Fitting a two-helix minibinder to a bacterial antitoxin

The starting design is a 69-residue minibinder that lays two helices against its target, the antitoxin of a RelE/RelB toxin-antitoxin system from Thermoactinomycetaceae. The first helix mostly meets loops, while the second stretches across the target's strands and on to its helices.

The target sequence: MLMQPALSTDVRKNWSEFFDMVVRGKPQAVQRNRDLAMFIALPHMREILKRYRFTLEIIQEDDGSFTGELQEVDLMWNTDSIDQLKKILAQDLMEYARNYMEEFNLHFHSPNRRDHFPYVLHVLIHDNLVDIVKLIDGDLERT

The starting binder: DDEEEIYERILMIMDFLYDKLMDIIKEELKSNGDPSEKKELRLLMILINQLFRGFQEMFLEFIERRRRR

Structure prediction before any mutation:
Amino acid sequence: MLMQPALSTDVRKNWSEFFDMVVRGKPQAVQRNRDLAMFIALPHMREILKRYRFTLEIIQEDDGSFTGELQEVDLMWNTDSIDQLKKILAQDLMEYARNYMEEFNLHFHSPNRRDHFPYVLHVLIHDNLVDIVKLIDGDLERT
Amino acid sequence: DDEEEIYERILMIMDFLYDKLMDIIKEELKSNGDPSEKKELRLLMILINQLFRGFQEMFLEFIERRRRR
Repeated sequence: MLMQPALSTDVRKNWSEFFDMVVRGKPQAVQRNRDLAMFIALPHMREILKRYRFTLEIIQEDDGSFTGELQEVDLMWNTDSIDQLKKILAQDLMEYARNYMEEFNLHFHSPNRRDHFPYVLHVLIHDNLVDIVKLIDGDLERT
Repeated sequence: DDEEEIYERILMIMDFLYDKLMDIIKEELKSNGDPSEKKELRLLMILINQLFRGFQEMFLEFIERRRRR
């Protein structure tokens, strides 16, 4: 590993100093035996995750209703209210992200869901629905 | 064999089946010129998506109960 890891015993002995170095300095790797882990401050994680956004594709149906999809995570809904469509999909996204982390190994090792992980993580580092709605970029399409 | 391996294999089979169903519907959606029929196909996609997610949620609850024994 090109990054020089800290030993887990040293981190344990000096936890407060190590945590401060991560938060105020830079990402740190930690090694215990053959296992490696990384500690990354939330602002740095936000920089990594900022490109993982959701594209809302909207189709106005012949009857005036709207069908929307978040293709990055395969979520879809149909409703009569375009104002509600984005909110409903954001709520569904938050629930999906929570379930993903609750059963992480099963989701992450599924071929269809492995690629969802950075999007899920990006959702989970936010605080509320309003923030999640801001991650969704929307277009209106007619087909 | 390993209980976790069986659960992962079931989830992989569900993912494969879901993709095949969606491919079939998406192919018909591309060739269909009738706006009303296209909406019905999209509603079918939503139905299938919700059914598989619902099953996944129930299956994950089943797995969690098994881990606690």

On the binder's first helix, L11 rests on target L106, D15 forms a salt bridge with target R113, and Y18 hydrogen bonds to target D74. Early in the second helix, K39 and R42 face an acidic patch that includes target E61 and D63. In the middle, binder M45, I46 and N49 gather around target M76, and farther along, binder L60 and R67 reach target E103. All the structures and effects on binding described here come from computation, not from experiment.

The first variant combines E8M and I46V, and it comes out ahead of the starting design in the prediction. Binder E8 only grazes target L106, whereas methionine lies against L106, H109 and S110. On the second helix, the smaller valine keeps isoleucine's contacts with target M76 and W77 but gives up N78, and binder N49 gains a hydrogen bond to the backbone of target M76. Better packing at position 8 or a closer fit along the strand could be responsible, but the changes come together, so neither can take the credit. This variant becomes the current lead.

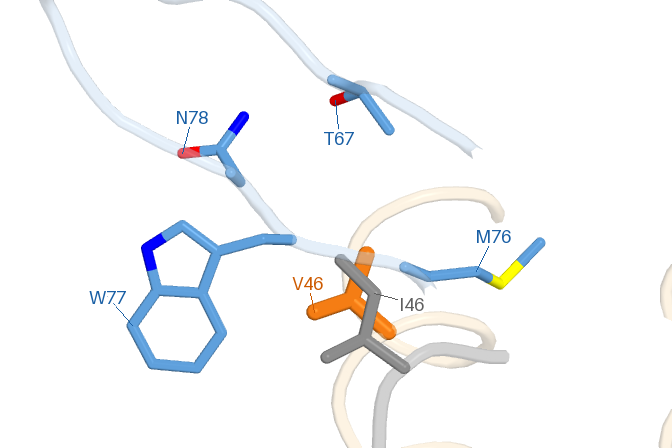
I46V beside target T67, M76, W77 and N78, with the old side chain in gray, the new one in orange and the target's residues in blue. Throughout, dashed lines are the polar contacts of just the one model drawn; the text counts only contacts that most of the models share.

Adding M12Y and N49L to the current lead is predicted to be deleterious. Binder position 12 touches target P111 as either methionine or tyrosine. Leucine at 49 sits against target L75 and M76, but its side chain cannot make asparagine's hydrogen bonds to the backbone of D74 and M76. Binder R53 also loses contact with target L75. Leaving those backbone groups without their partner is a plausible cost, though M12Y may contribute. Both changes are dropped.

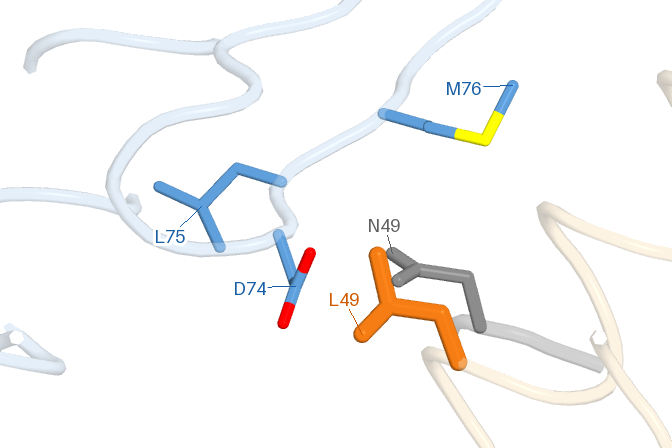
N49L with target D74, L75 and M76.

K39S is predicted to be neutral. The binder's lysine lies along target E61 and forms salt bridges with D62 and D63. Serine instead hydrogen bonds to E61 and to the backbone of D62, and binder S36 picks up a hydrogen bond to D62 as well. These new bonds may make up for the lost charge pairing. The current lead keeps its lysine.

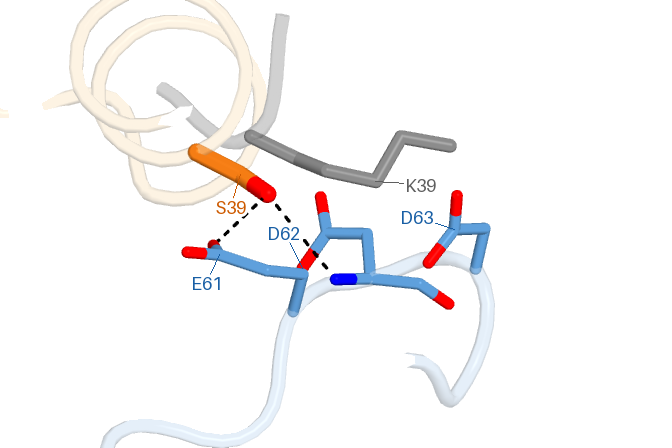
K39S with target E61, D62 and D63.

A variant carrying R42N and L60R is far less likely to bind than the current lead, by the model. Binder R42 touches target I59 and pairs with the charge of E61, while the shorter asparagine offers only a hydrogen bond to E61. At binder position 60, leucine's contacts with target E103 and H107 give way to an arginine that lies against N99 and E103 and hydrogen bonds to N99. The lost salt bridge, the long charged side chain at 60, or both could explain the drop. Neither change is kept.

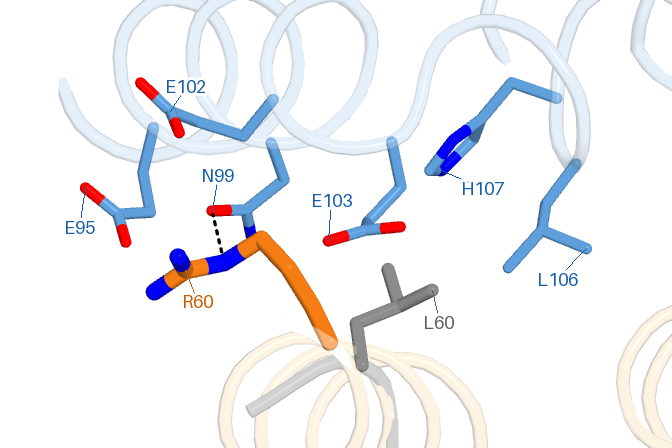
L60R among target N99, E103, L106 and H107.

With M12F, the design comes out about level with the current lead in the prediction. Phenylalanine rests on target P111 just as methionine does, and the ring finds no new partner, so M12 stays. This tolerance for an aromatic ring suggests that N49L is the costlier half of the earlier pair, although tyrosine itself is not tested alone.

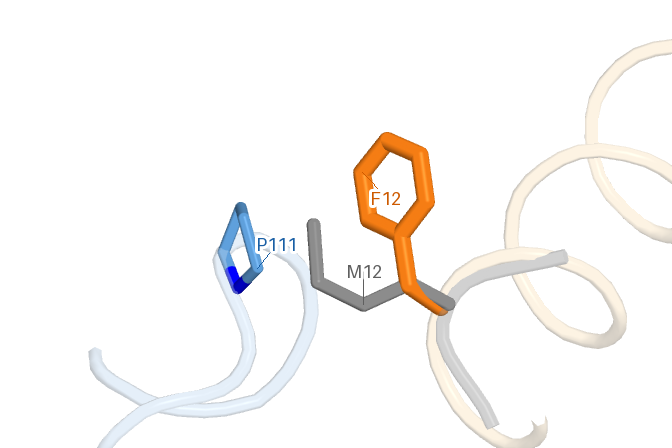
M12F next to target P111.

The change E64D is also predicted to be neutral. Binder E64 sits near target E102, another negative charge, and the shorter aspartate has no lasting contact with the target. Separating like charges can help in principle, but this repulsion appears to cost little. The change is not carried forward.

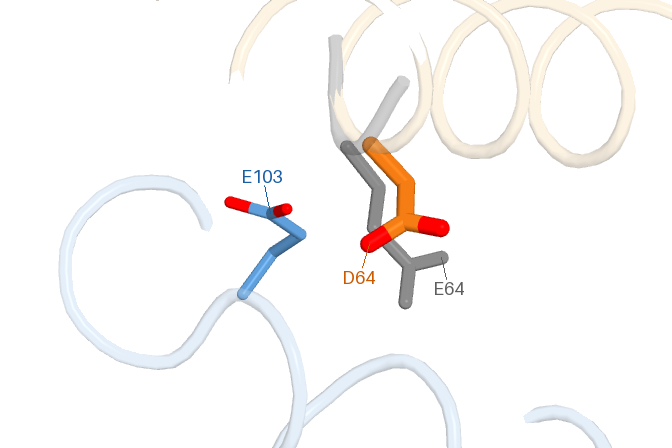
E64D with target E103.

E57Y leaves the binder about as likely to bind as before, by the model. It replaces a glutamate close to the negative charge of target E95 with a ring that leans on E95 and N99. The new contacts look more favorable and do not explain the lack of a gain. The current lead retains E57.

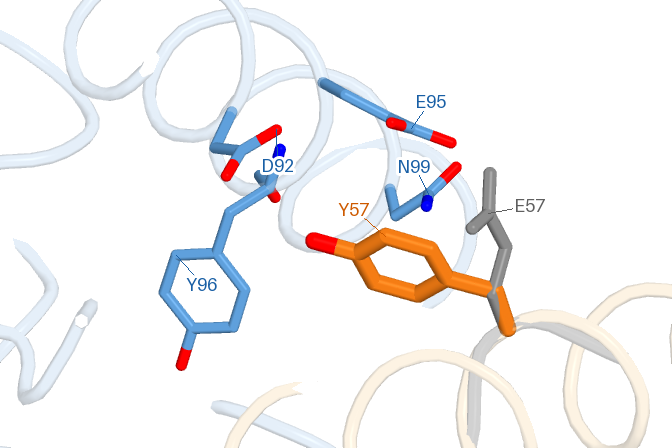
E57Y with target D92, E95, Y96 and N99.

Back at binder position 39, K39Y comes out behind in the prediction. Tyrosine contacts target E61 and D63 and hydrogen bonds to D63 and S65, but lysine's salt bridges to D62 and D63 are gone. Losing the charge is unlikely to be the whole reason, since serine loses it with no predicted penalty. The bulky ring may fit this acidic loop less comfortably than a small or flexible side chain. Lysine stays.

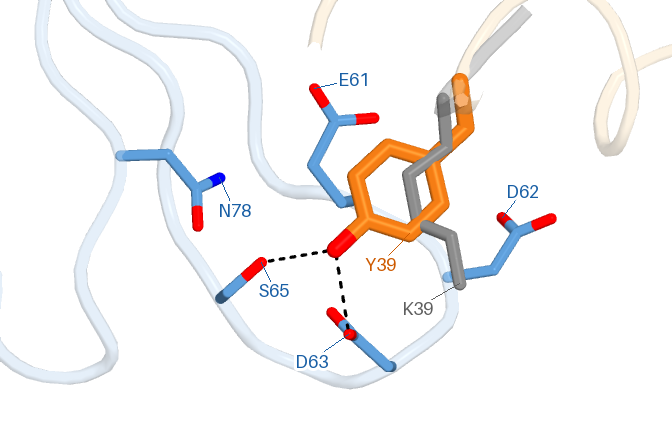
K39Y with target E61, D62, D63 and S65.

Q56D is predicted to be beneficial. The binder's glutamine hydrogen bonds to target R113, and aspartate turns that contact into a salt bridge. Although much of this target surface is acidic, R113 offers a local positive charge, and giving it an oppositely charged partner probably accounts for the gain. Q56D joins E8M and I46V in the current lead.

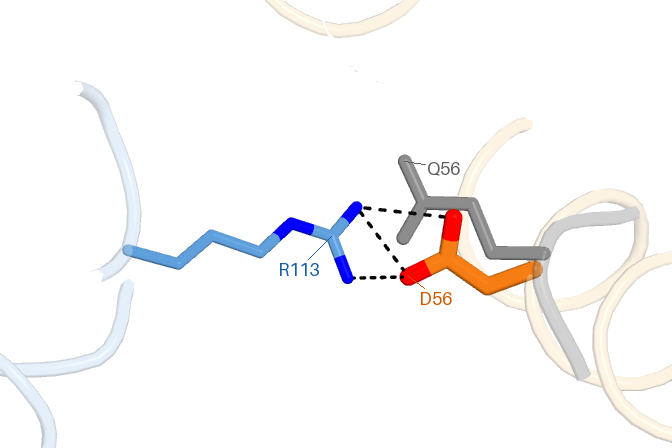
Q56D facing target R113.

On that background, L60V makes the design more likely to bind, by the model. In the current lead, leucine touches target N99, E103 and H107. Valine keeps N99 and E103 and lets go of H107, while binder I63, about a helical turn away, comes into contact with E103. A smaller side chain may let this end of the helix settle against the target, which would also fit the poor showing of the variant with arginine here. L60V is carried forward.

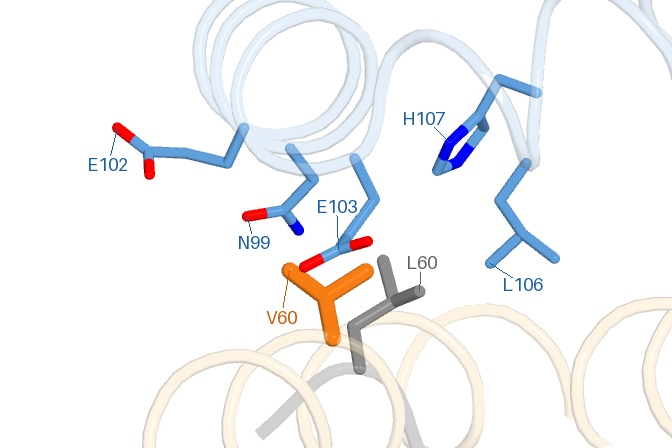
L60V among target N99, E103, L106 and H107.

The M8I variant comes out roughly even with the updated lead in the prediction. Isoleucine holds on to target L106 and H109 but lacks methionine's contact with S110. Binder D15 also loses its hydrogen bond to target S110, while binder E4 gains one to target N105. The gains and losses seem to offset each other, and methionine remains.

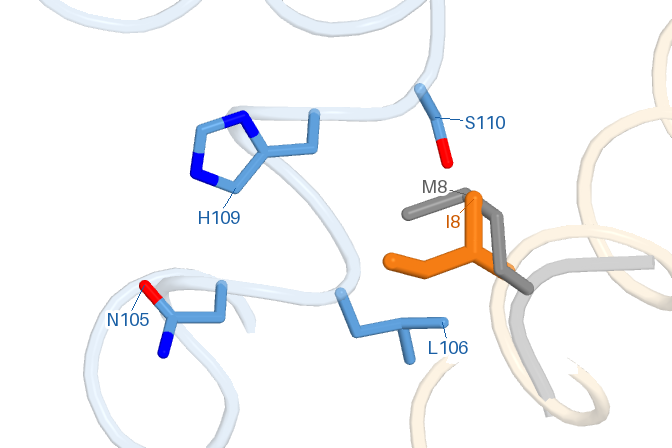
M8I with target N105, L106, H109 and S110.

Together, P35S and R65E are predicted to be neutral. Binder P35 only brushes target D62, and serine makes a hydrogen bond to it. Binder position 65 has no consistent partner on the target with either charge. A hydrogen bond at the rim of an interface competes with water, which may be why the pair brings no clear benefit. Neither change is adopted.

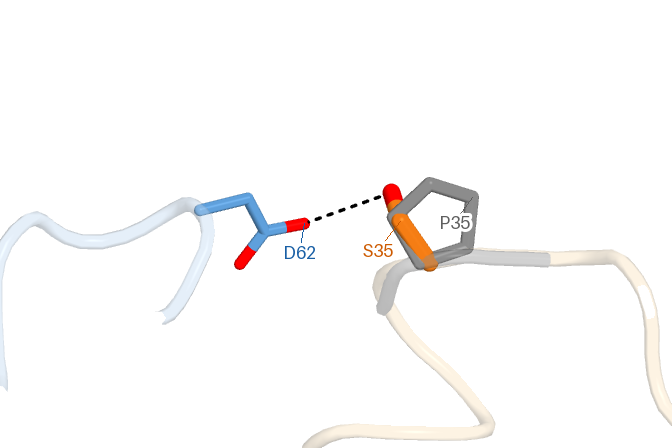
P35S next to target D62.

K26Y leaves the likelihood of binding about the same, by the model. Neither lysine nor tyrosine at this position on the binder's first helix stays in touch with the target, so there is presumably little to gain or lose. The current lead is unchanged.

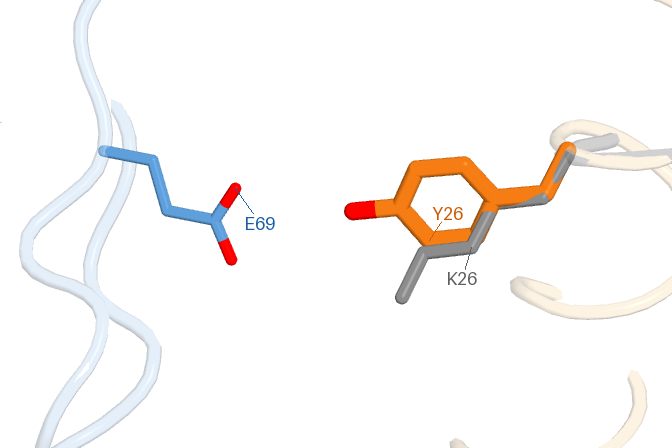
K26Y with target E69.

R42T is predicted to be deleterious. The binder's arginine lies across target I59 and T67 and forms a salt bridge with E61. Threonine still touches E61 and T67 but loses I59 and the charge pairing, and binder K39 loses its salt bridge to target D62 too. Arginine's combination of reach and positive charge seems to matter here, which suggests that R42N bears some of the cost in its earlier pairing with L60R. R42 stays.

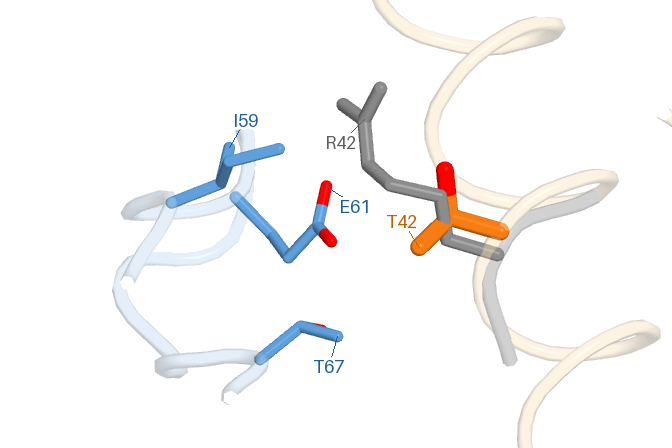
R42T with target I59, E61 and T67.

In the prediction, M8Q comes out about level with the current lead. Glutamine trades methionine's packing against target L106, H109 and S110 for a hydrogen bond to the backbone of H109. Elsewhere, binder R53 gains a salt bridge with target D92. Position 8 apparently accepts a polar side chain as well as a nonpolar one, and the current lead keeps M8.

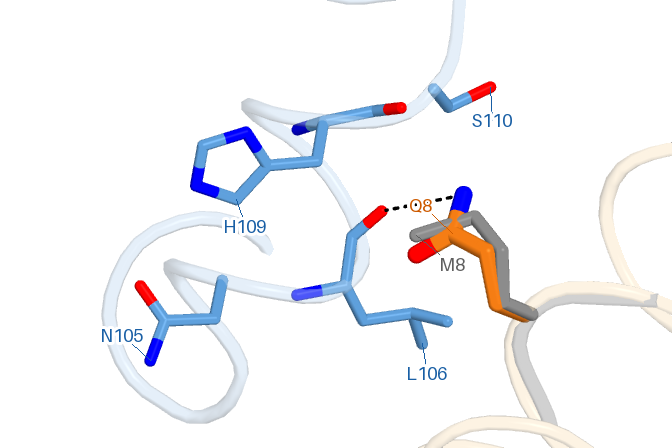
M8Q with target N105, L106, H109 and S110.

M45Y comes out far behind in the prediction and is dropped. Both side chains lie against target M76, and with tyrosine present, binder M22 touches it too. Contacts slip at widely separated places, however: binder M8 leaves target S110, binder N49 leaves target L75, and binder S36 loses a backbone hydrogen bond with target D62. One reading is that the rigid ring does not fit where flexible methionine does, and shifts the whole binder.

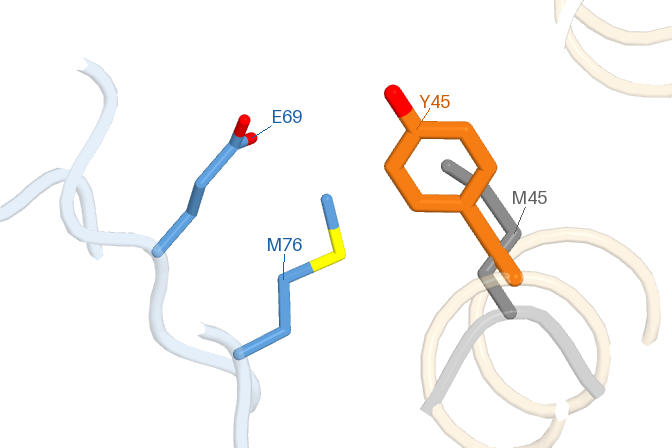
M45Y with target E69 and M76.

The best design overall carries E8M, I46V, Q56D and L60V. By the model, it is far more likely to bind than the starting design, and its interface is predicted with confidence.

Its sequence: DDEEEIYMRILMIMDFLYDKLMDIIKEELKSNGDPSEKKELRLLMVLINQLFRGFDEMFVEFIERRRRR

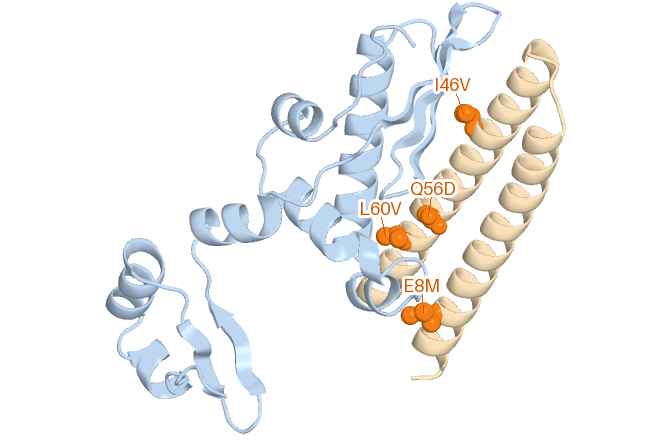
The final complex, with the target in pale blue, the binder in pale orange and the side chains that differ from the start as orange spheres.

For this target, the predictions favor a closely fitted center around its L75, M76 and W77. The binder supplies a flexible methionine at 45, a compact nonpolar residue at 46, and an asparagine at 49 that joins Q50 and R53 in hydrogen bonding to the target's backbone. On either side, they favor charges matched to the local surface: binder R42 and K39 toward the target's acidic E61, D62 and D63, and binder D15 and D56 toward target R113. Near target N99 and E103, they prefer a small valine to leucine at binder position 60.

The predictions leave room for methionine, isoleucine or glutamine at binder position 8, phenylalanine at 12 and serine at 39, and they show no clear reward for easing like charges at 57 or 64. They argue against tyrosine at 39 and especially at 45, and against replacing R42 with a short, uncharged residue. Leucine at 49 and arginine at 60 also look best avoided, though the evidence for each comes only from a paired change.